A binder for the DUF1653 domain-containing protein of Magnetococcus massalia faces a site of mixed chemistry. Aspartates and glutamates lie among exposed aromatic rings and a helical patch of leucine and methionine. Charged groups give up water reluctantly while nonpolar ones favor burial, and one small protein must accommodate both.

Target sequence: MGRTEDMTWNYRLCKHPNGHYSLNEVYYNDDGTPYAMTESAVGFVADEDEGPDEVIGGLEMALKDAKERPLFEVPKEWKDSDAGGKLEKRDEQDEEDQEALREMIEEMQAHSRKMFETIEIGTEFHTSSGVWRCTDKGTRTIIAIKLDSKDKSLYSGPPYMVMEYVHDEHDLEDAALSKESWVQKFCKD

Starting binder, a 67-residue miniprotein: MRRFSLFIFDDPRDSRDSRVVRYLAALRSRGFDPRDFRLEVDGVRYRIRRVRLADGELGYAIFELAR

The two are predicted to dock like this:
Amino acid sequence: MGRTEDMTWNYRLCKHPNGHYSLNEVYYNDDGTPYAMTESAVGFVADEDEGPDEVIGGLEMALKDAKERPLFEVPKEWKDSDAGGKLEKRDEQDEEDQEALREMIEEMQAHSRKMFETIEIGTEFHTSSGVWRCTDKGTRTIIAIKLDSKDKSLYSGPPYMVMEYVHDEHDLEDAALSKESWVQKFCKD
Amino acid sequence: MRRFSLFIFDDPRDSRDSRVVRYLAALRSRGFDPRDFRLEVDGVRYRIRRVRLADGELGYAIFELAR
Repeated sequence: MGRTEDMTWNYRLCKHPNGHYSLNEVYYNDDGTPYAMTESAVGFVADEDEGPDEVIGGLEMALKDAKERPLFEVPKEWKDSDAGGKLEKRDEQDEEDQEALREMIEEMQAHSRKMFETIEIGTEFHTSSGVWRCTDKGTRTIIAIKLDSKDKSLYSGPPYMVMEYVHDEHDLEDAALSKESWVQKFCKD
Repeated sequence: MRRFSLFIFDDPRDSRDSRVVRYLAALRSRGFDPRDFRLEVDGVRYRIRRVRLADGELGYAIFELAR
């Protein structure tokens, strides 16, 4: 997963510098020192497809952690050290944001499938990193060269004088067939 | 204790070795920054929780959910 996989977390009963108590998630370096926490007190919510047992499981884990560990006194020198004692006041906004995110992910995945279906060998396309030309097409991937030189002889091939790069389904979510289309789709103000 | 991964927002040299991190960066570039959400990548479900480091920097804690 990455270089940070050695880190751990648990629930803690926290006492904030302003005297308030809350239950938060606390995050630890691999040497066991705390270095981060949730921005607000935890709530136990499950999505529709997770069922009520997910809530119960979270409550059980939190209760076990809270009983087994001493009170965590949040250091006053941590920035915004009192903020974590408040309940999140944005539950409705968080739910709206979650639904919008699911819809955006579905749109991105649909866009990627359409780009994969549309791009053929020789097709030029645009991403945030530049302009590309497809040189080969696999079952689920596009192979492309980056068109960033005035010297067109670099782009003759195969074999090509420039490196070929793999574009998978996630890379194609950022793609468009023209600069204008790319700006319209991805550069909203 | 379950393991997690951390993605820190304003690190221009942040590694994008994992697909989840690349996807989160792409979503964030489109203006999405919710505090607690779910994400599915290649059939694996994740819980993503925004966290604050001691110095005030923000990041996402990434938890792989069991099936």

All structures and binding effects here are computed and would need experiments to confirm them. Each variant mutates the binder and is compared with the baseline, the best design up to that point.

## Variant 1: first strand and tail

Substituting isoleucine 8 to arginine and alanine 66 to proline is predicted to be roughly neutral for affinity. Neither position makes lasting contact with the target before or after, which probably explains the indifference. The baseline is unchanged.

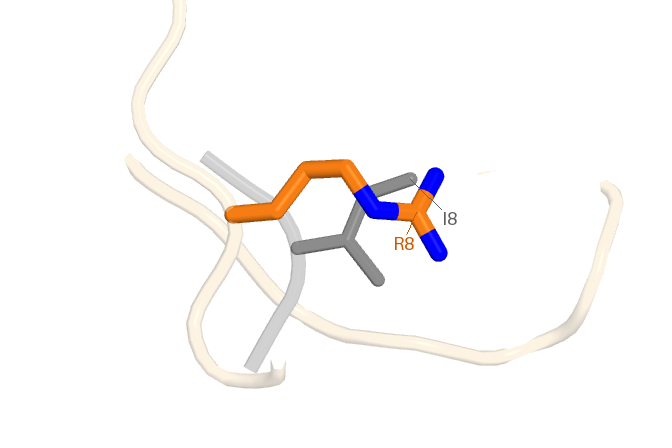
Isoleucine 8 to arginine, with no target residue near enough to draw; close-ups show old side chains in gray, new ones in orange and target residues in blue. Dashes in these pictures mark polar contacts in a single prediction; a bond that most other predictions lack is treated as absent in the text.

## Variant 2: two loops and the fourth strand

Following phenylalanine 32 to tyrosine, alanine 54 to isoleucine and phenylalanine 63 to leucine, the binder is expected to bind less tightly. No reliable complex emerges, and the mutations are dropped. In the baseline, binder Phe32 meets the target's nonpolar helical patch, and Phe63 its Trp9 and Tyr27. Binder Ala54 nestles against target Trp78 while hydrogen-bonding through its backbone to Tyr35 and Lys79, so a branched side chain may crowd that spot.

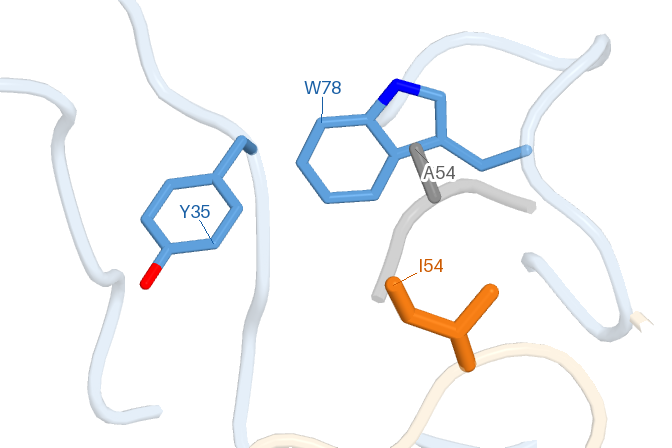
Alanine 54 to isoleucine, laid onto the baseline pose, beside target Tyr35 and Trp78.

## Variant 3: positions 2, 29 and 63

If the binder undergoes arginine 2 to lysine, serine 29 to alanine and phenylalanine 63 to histidine, its complex is predicted to form more readily. Binder His63 keeps a ring against target Trp9 and adds a hydrogen bond to Tyr27, which phenylalanine cannot offer. Binder position 2 loses its backbone bond to target Trp9, and the new Ala29 only grazes target Phe186. Histidine is a plausible but unisolated source of the gain. All three mutations enter the baseline.

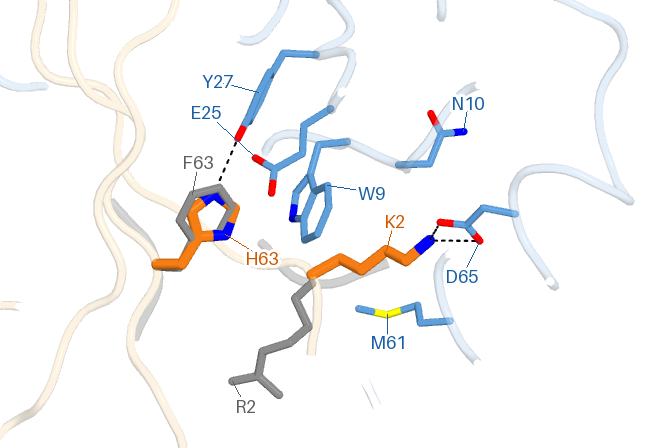
Arginine 2 to lysine and phenylalanine 63 to histidine, with target Trp9, Tyr27, Met61 and Asp65.

## Variant 4: positions 34 and 63

Substituting proline 34 to arginine and histidine 63 to isoleucine leaves predicted affinity about the same. Binder Arg34, in a loop, gains salt bridges to target Asp94 and Asp97 but approaches the like-charged Arg90. Binder Ile63 still touches target Trp9 but cannot hydrogen-bond to Tyr27. Gains and losses may cancel, and the baseline stands.

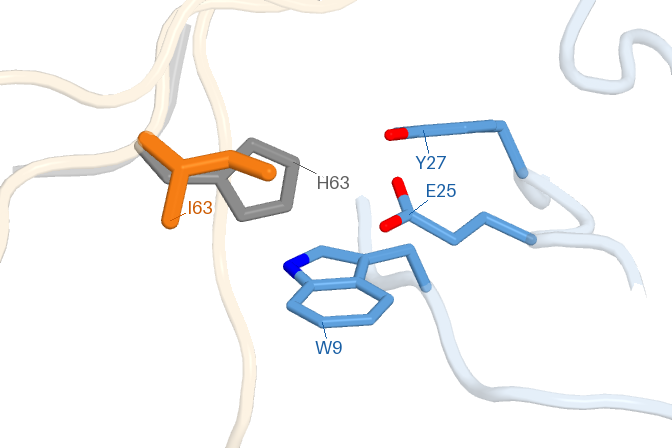
Histidine 63 to isoleucine, with target Trp9, Glu25 and Tyr27.

## Variant 5: around the last hairpin

After arginine 49 to glutamate, alanine 54 to leucine and leucine 58 to tyrosine, modelled binding is far weaker. The variant has no dependable placement and is discarded. Binder Arg49 had paired with target Glu25, so glutamate would bring two negative charges together. Position 54 again receives bulk, while binder Leu58 had rested on target Glu39. Any of these changes could contribute.

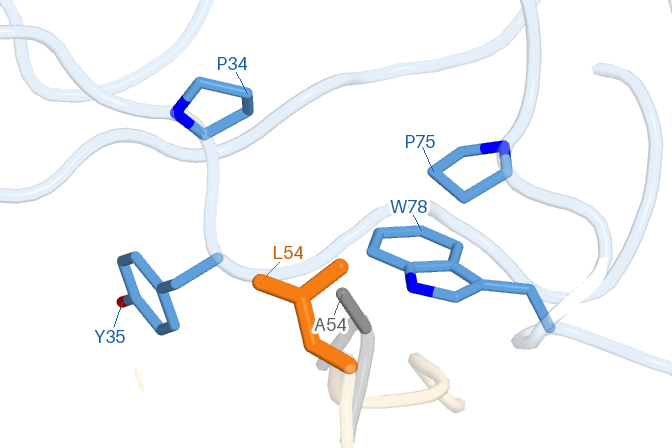
Alanine 54 to leucine, with target Tyr35 and Trp78.

## Variant 6: the middle strands

With aspartate 36 to alanine and valine 51 to isoleucine, the complex is expected to form more readily. Binder Ile51 meets target Tyr27, Met37 and Thr38, as valine did, and its extra carbon may fill the space better. Binder Ala36 gives up a salt bridge to target Arg90, but removing an acid may suit this largely acidic surface. Both mutations are carried forward.

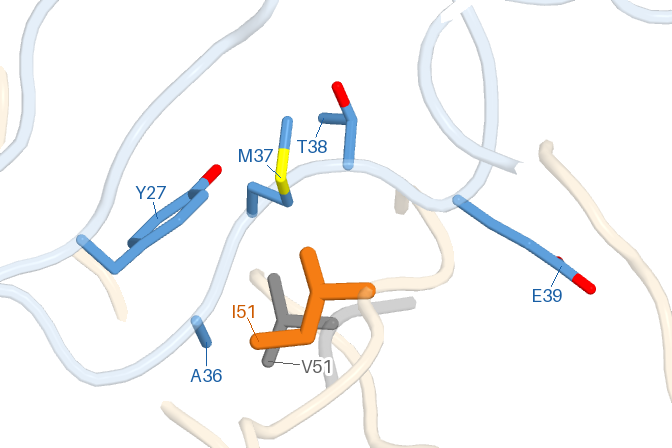
Valine 51 to isoleucine, with target Tyr27, Met37 and Thr38.

## Variant 7: helix and third strand

Substituting arginine 19 to threonine and arginine 50 to histidine reduces predicted affinity. On the binder's helix, Thr19 still touches target His170 but loses the hydrogen bond. Binder His50 keeps the backbone bond to target Glu39 but, being shorter and mostly uncharged, forms no salt bridge. These polar losses probably matter, and the baseline is retained.

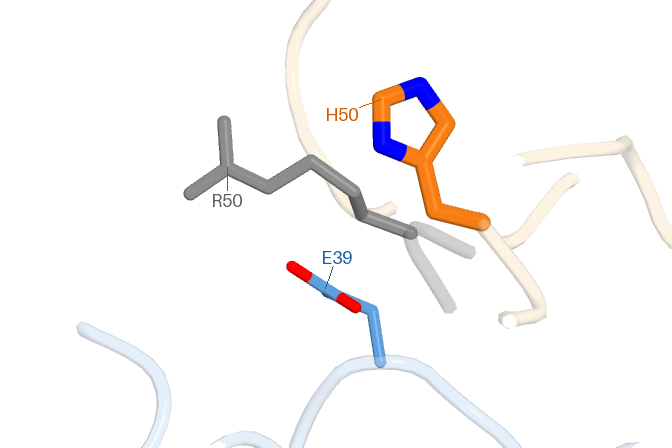
Arginine 50 to histidine, beside target Glu39.

## Variant 8: across the sheet

Following arginine 45 to threonine, leucine 53 to glutamate, alanine 61 to leucine and histidine 63 to serine, the binder is expected to bind far less tightly. Its pose shifts. Binder Thr45 loses the salt bridges to target Asp49 and Glu50, and binder Ser63 reaches neither Trp9 nor Tyr27 of the target, although binder Leu61 still meets Tyr27. Binder Glu53 scarcely contacts target Tyr35 and Ala36, a nonpolar surface ill suited to charge. None is kept.

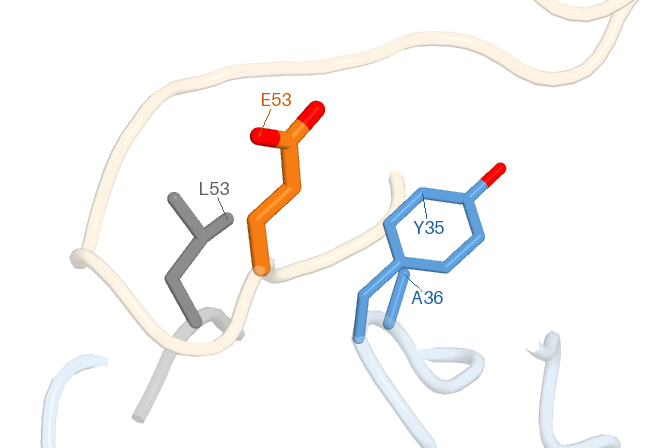
Leucine 53 to glutamate, with target Tyr35 and Ala36.

## Variant 9: three loop positions

If the binder undergoes phenylalanine 4 to tyrosine, arginine 16 to phenylalanine and arginine 35 to leucine, the modelled complex forms less readily. Binder Arg35 had bridged to target Glu88, Asp91 and Asp94, whereas leucine only brushes Glu88. Position 4 loses marginal contacts and position 16 has no persistent ones, so the lost charge is the likeliest cause. The baseline stays.

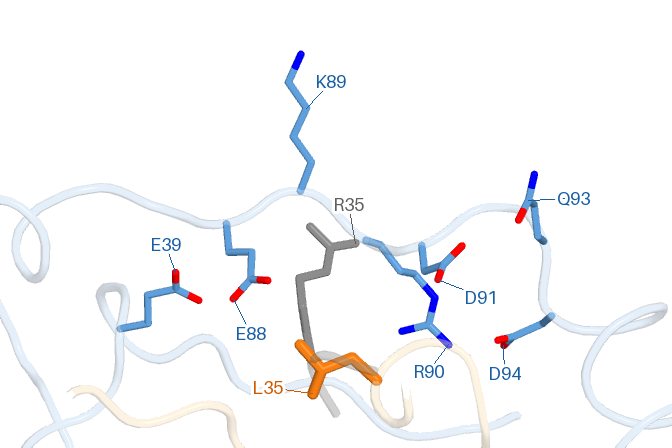
Arginine 35 to leucine, with target Glu88, Asp91 and Asp94.

## Variant 10: positions 49, 50, 55 and 58

Substituting arginine 49 to asparagine, arginine 50 to asparagine, aspartate 55 to glutamate and leucine 58 to methionine sharply reduces predicted affinity. No credible binding mode remains, and the variant is set aside. Neutral asparagines cannot reproduce the salt bridges to target Glu25 and Glu39. That loss seems more serious than the conservative changes near target Lys79 and Glu39, though they are not tested separately.

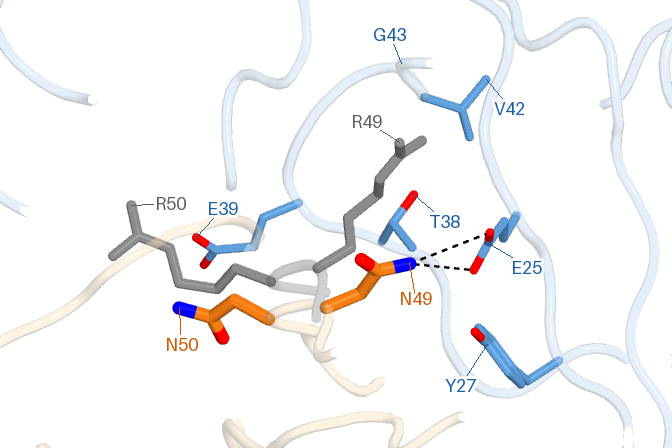
Arginine 49 to asparagine and arginine 50 to asparagine, with target Glu25, Thr38 and Glu39.

## Variant 11: helix, loop and third strand

Following alanine 25 to arginine, phenylalanine 32 to leucine, proline 34 to leucine and leucine 53 to phenylalanine, the binder is predicted to bind far more tightly. Binder Leu34 extends its contact from target Asp97 to Leu101, and binder Phe53 offers target Tyr35 and Ala36 a broader nonpolar face. Binder Arg25 and Leu32 make only glancing contacts. The pose shifts, and binder Lys2 gains a salt bridge to target Asp65. Credit cannot be divided, and all four mutations join the baseline.

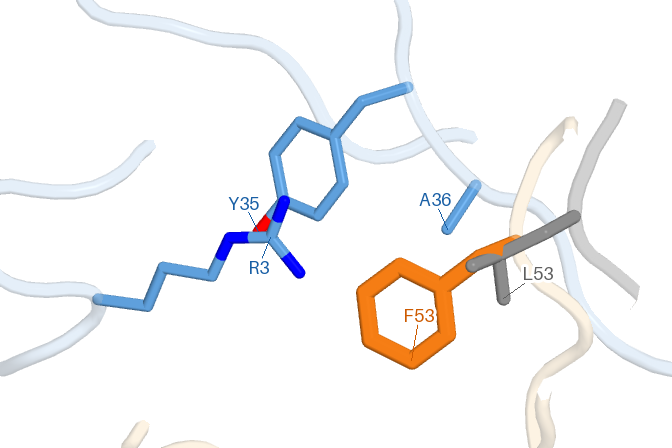
Leucine 53 to phenylalanine, with target Tyr35 and Ala36.

## Variant 12: positions 37 and 53

With phenylalanine 37 to tyrosine and phenylalanine 53 to leucine, the complex is expected to form far less readily. Position 37 still meets target Leu101, and position 53 target Tyr35 and Ala36, so these contacts do not explain the drop. A poorly accommodated hydroxyl or thinner packing is possible, and binder Phe4 also loses touch with target Thr8, Trp9 and Tyr27. The baseline keeps both phenylalanines.

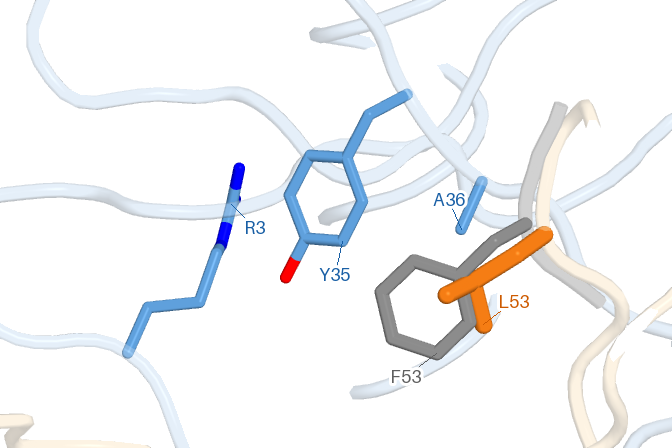
Phenylalanine 53 to leucine, with target Tyr35 and Ala36.

## Variant 13: the helix and following loop

Substituting tyrosine 23 to phenylalanine, arginine 28 to valine and aspartate 33 to alanine greatly reduces predicted affinity. Lacking the hydroxyl, binder Phe23 loses the hydrogen bond to target Glu173 and trades Ile105 and Met108 for Leu101 and Met104. Binder Ala33 forfeits a salt bridge to target Arg90, while position 28 stays peripheral. The lost polar anchors are the probable cause, and the mutations are dropped.

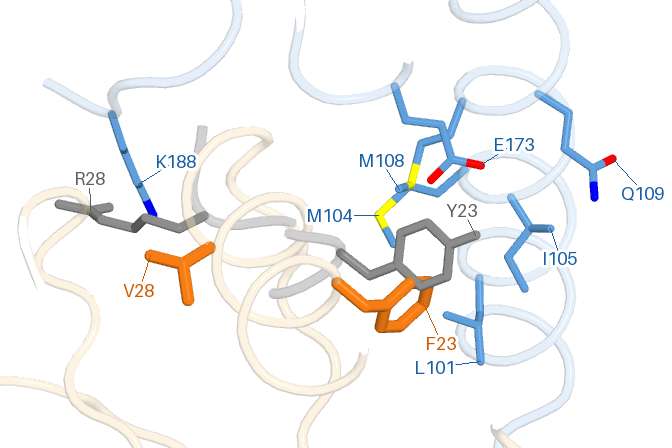
Tyrosine 23 to phenylalanine and arginine 28 to valine, with target Met104, Met108, Glu173 and Lys188.

## Variant 14: positions 8, 19 and 50

After isoleucine 8 to glycine, arginine 19 to tryptophan and arginine 50 to lysine, modelled binding is much weaker. Binder Lys50 preserves arginine's interactions with target Glu39, but binder Trp19 loses hold of target His170. Binder Gly8 has no target partner, though glycine may destabilize its strand. The baseline is unchanged.

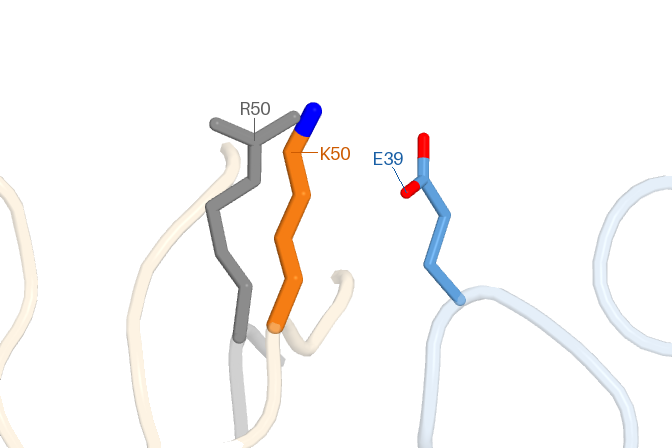
Arginine 50 to lysine, beside target Glu39.

## Variant 15: positions 2, 23, 37 and 49

If the binder undergoes lysine 2 to isoleucine, tyrosine 23 to arginine, phenylalanine 37 to tyrosine and arginine 49 to leucine, the predicted complex forms far less readily. The pose moves. Binder Arg23 pairs with target Glu173 but abandons Ile105 and Met108, suggesting that charge cannot replace the ring. Binder Ile2 loses target Trp9, Met61 and Asp65, and binder Leu49 loses the bridges to target Glu25 and Glu92. Binder Tyr37 still touches target Leu101. None is kept.

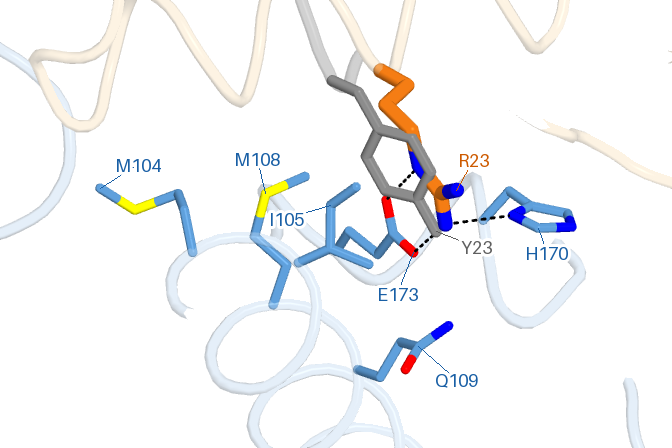
Tyrosine 23 to arginine, with target Ile105, Met108, His170 and Glu173.

## What the site favors

The best design is variant 11, which includes the mutations of variants 3 and 6. It is predicted to bind far better than the starting design, through a confidently modelled interface.

Final binder: MKRFSLFIFDDPRDSRDSRVVRYLRALRARGLDLRAFRLEVDGVRYRIRRIRFADGELGYAIHELAR

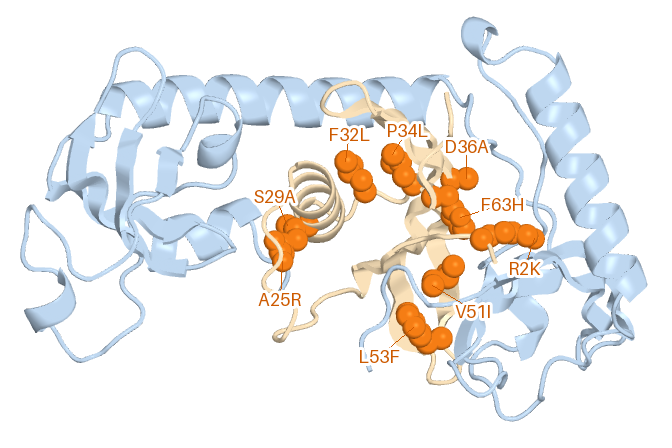
The final complex, with the target in pale blue, the binder in pale orange and side chains that differ from the start as orange spheres.

Mutations always arrive in groups, so single-position preferences remain inferences. The predictions favor positive charge at binder positions 35, 45, 49 and 50, facing target acids such as Glu88, Glu50, Glu25 and Glu39. They also favor binder Arg19 at target His170, and binder Asp33 opposite target Arg90.

The binder's third strand pairs its backbone with target Met37 and Glu39, and appears best served by isoleucine at 51, phenylalanine at 53 and a small alanine just beyond at 54. The target's nonpolar helical patch suits binder Leu34 and Phe37, with Tyr23 supplying both a ring and a hydrogen bond. Binder His63 plays a similar dual role at target Trp9 and Tyr27, although isoleucine is tolerated there alongside Arg34.

The predictions argue against neutralizing or reversing the interface arginines, enlarging position 54, placing charge at 53, adding a hydroxyl at 37 or replacing the tyrosine at 23.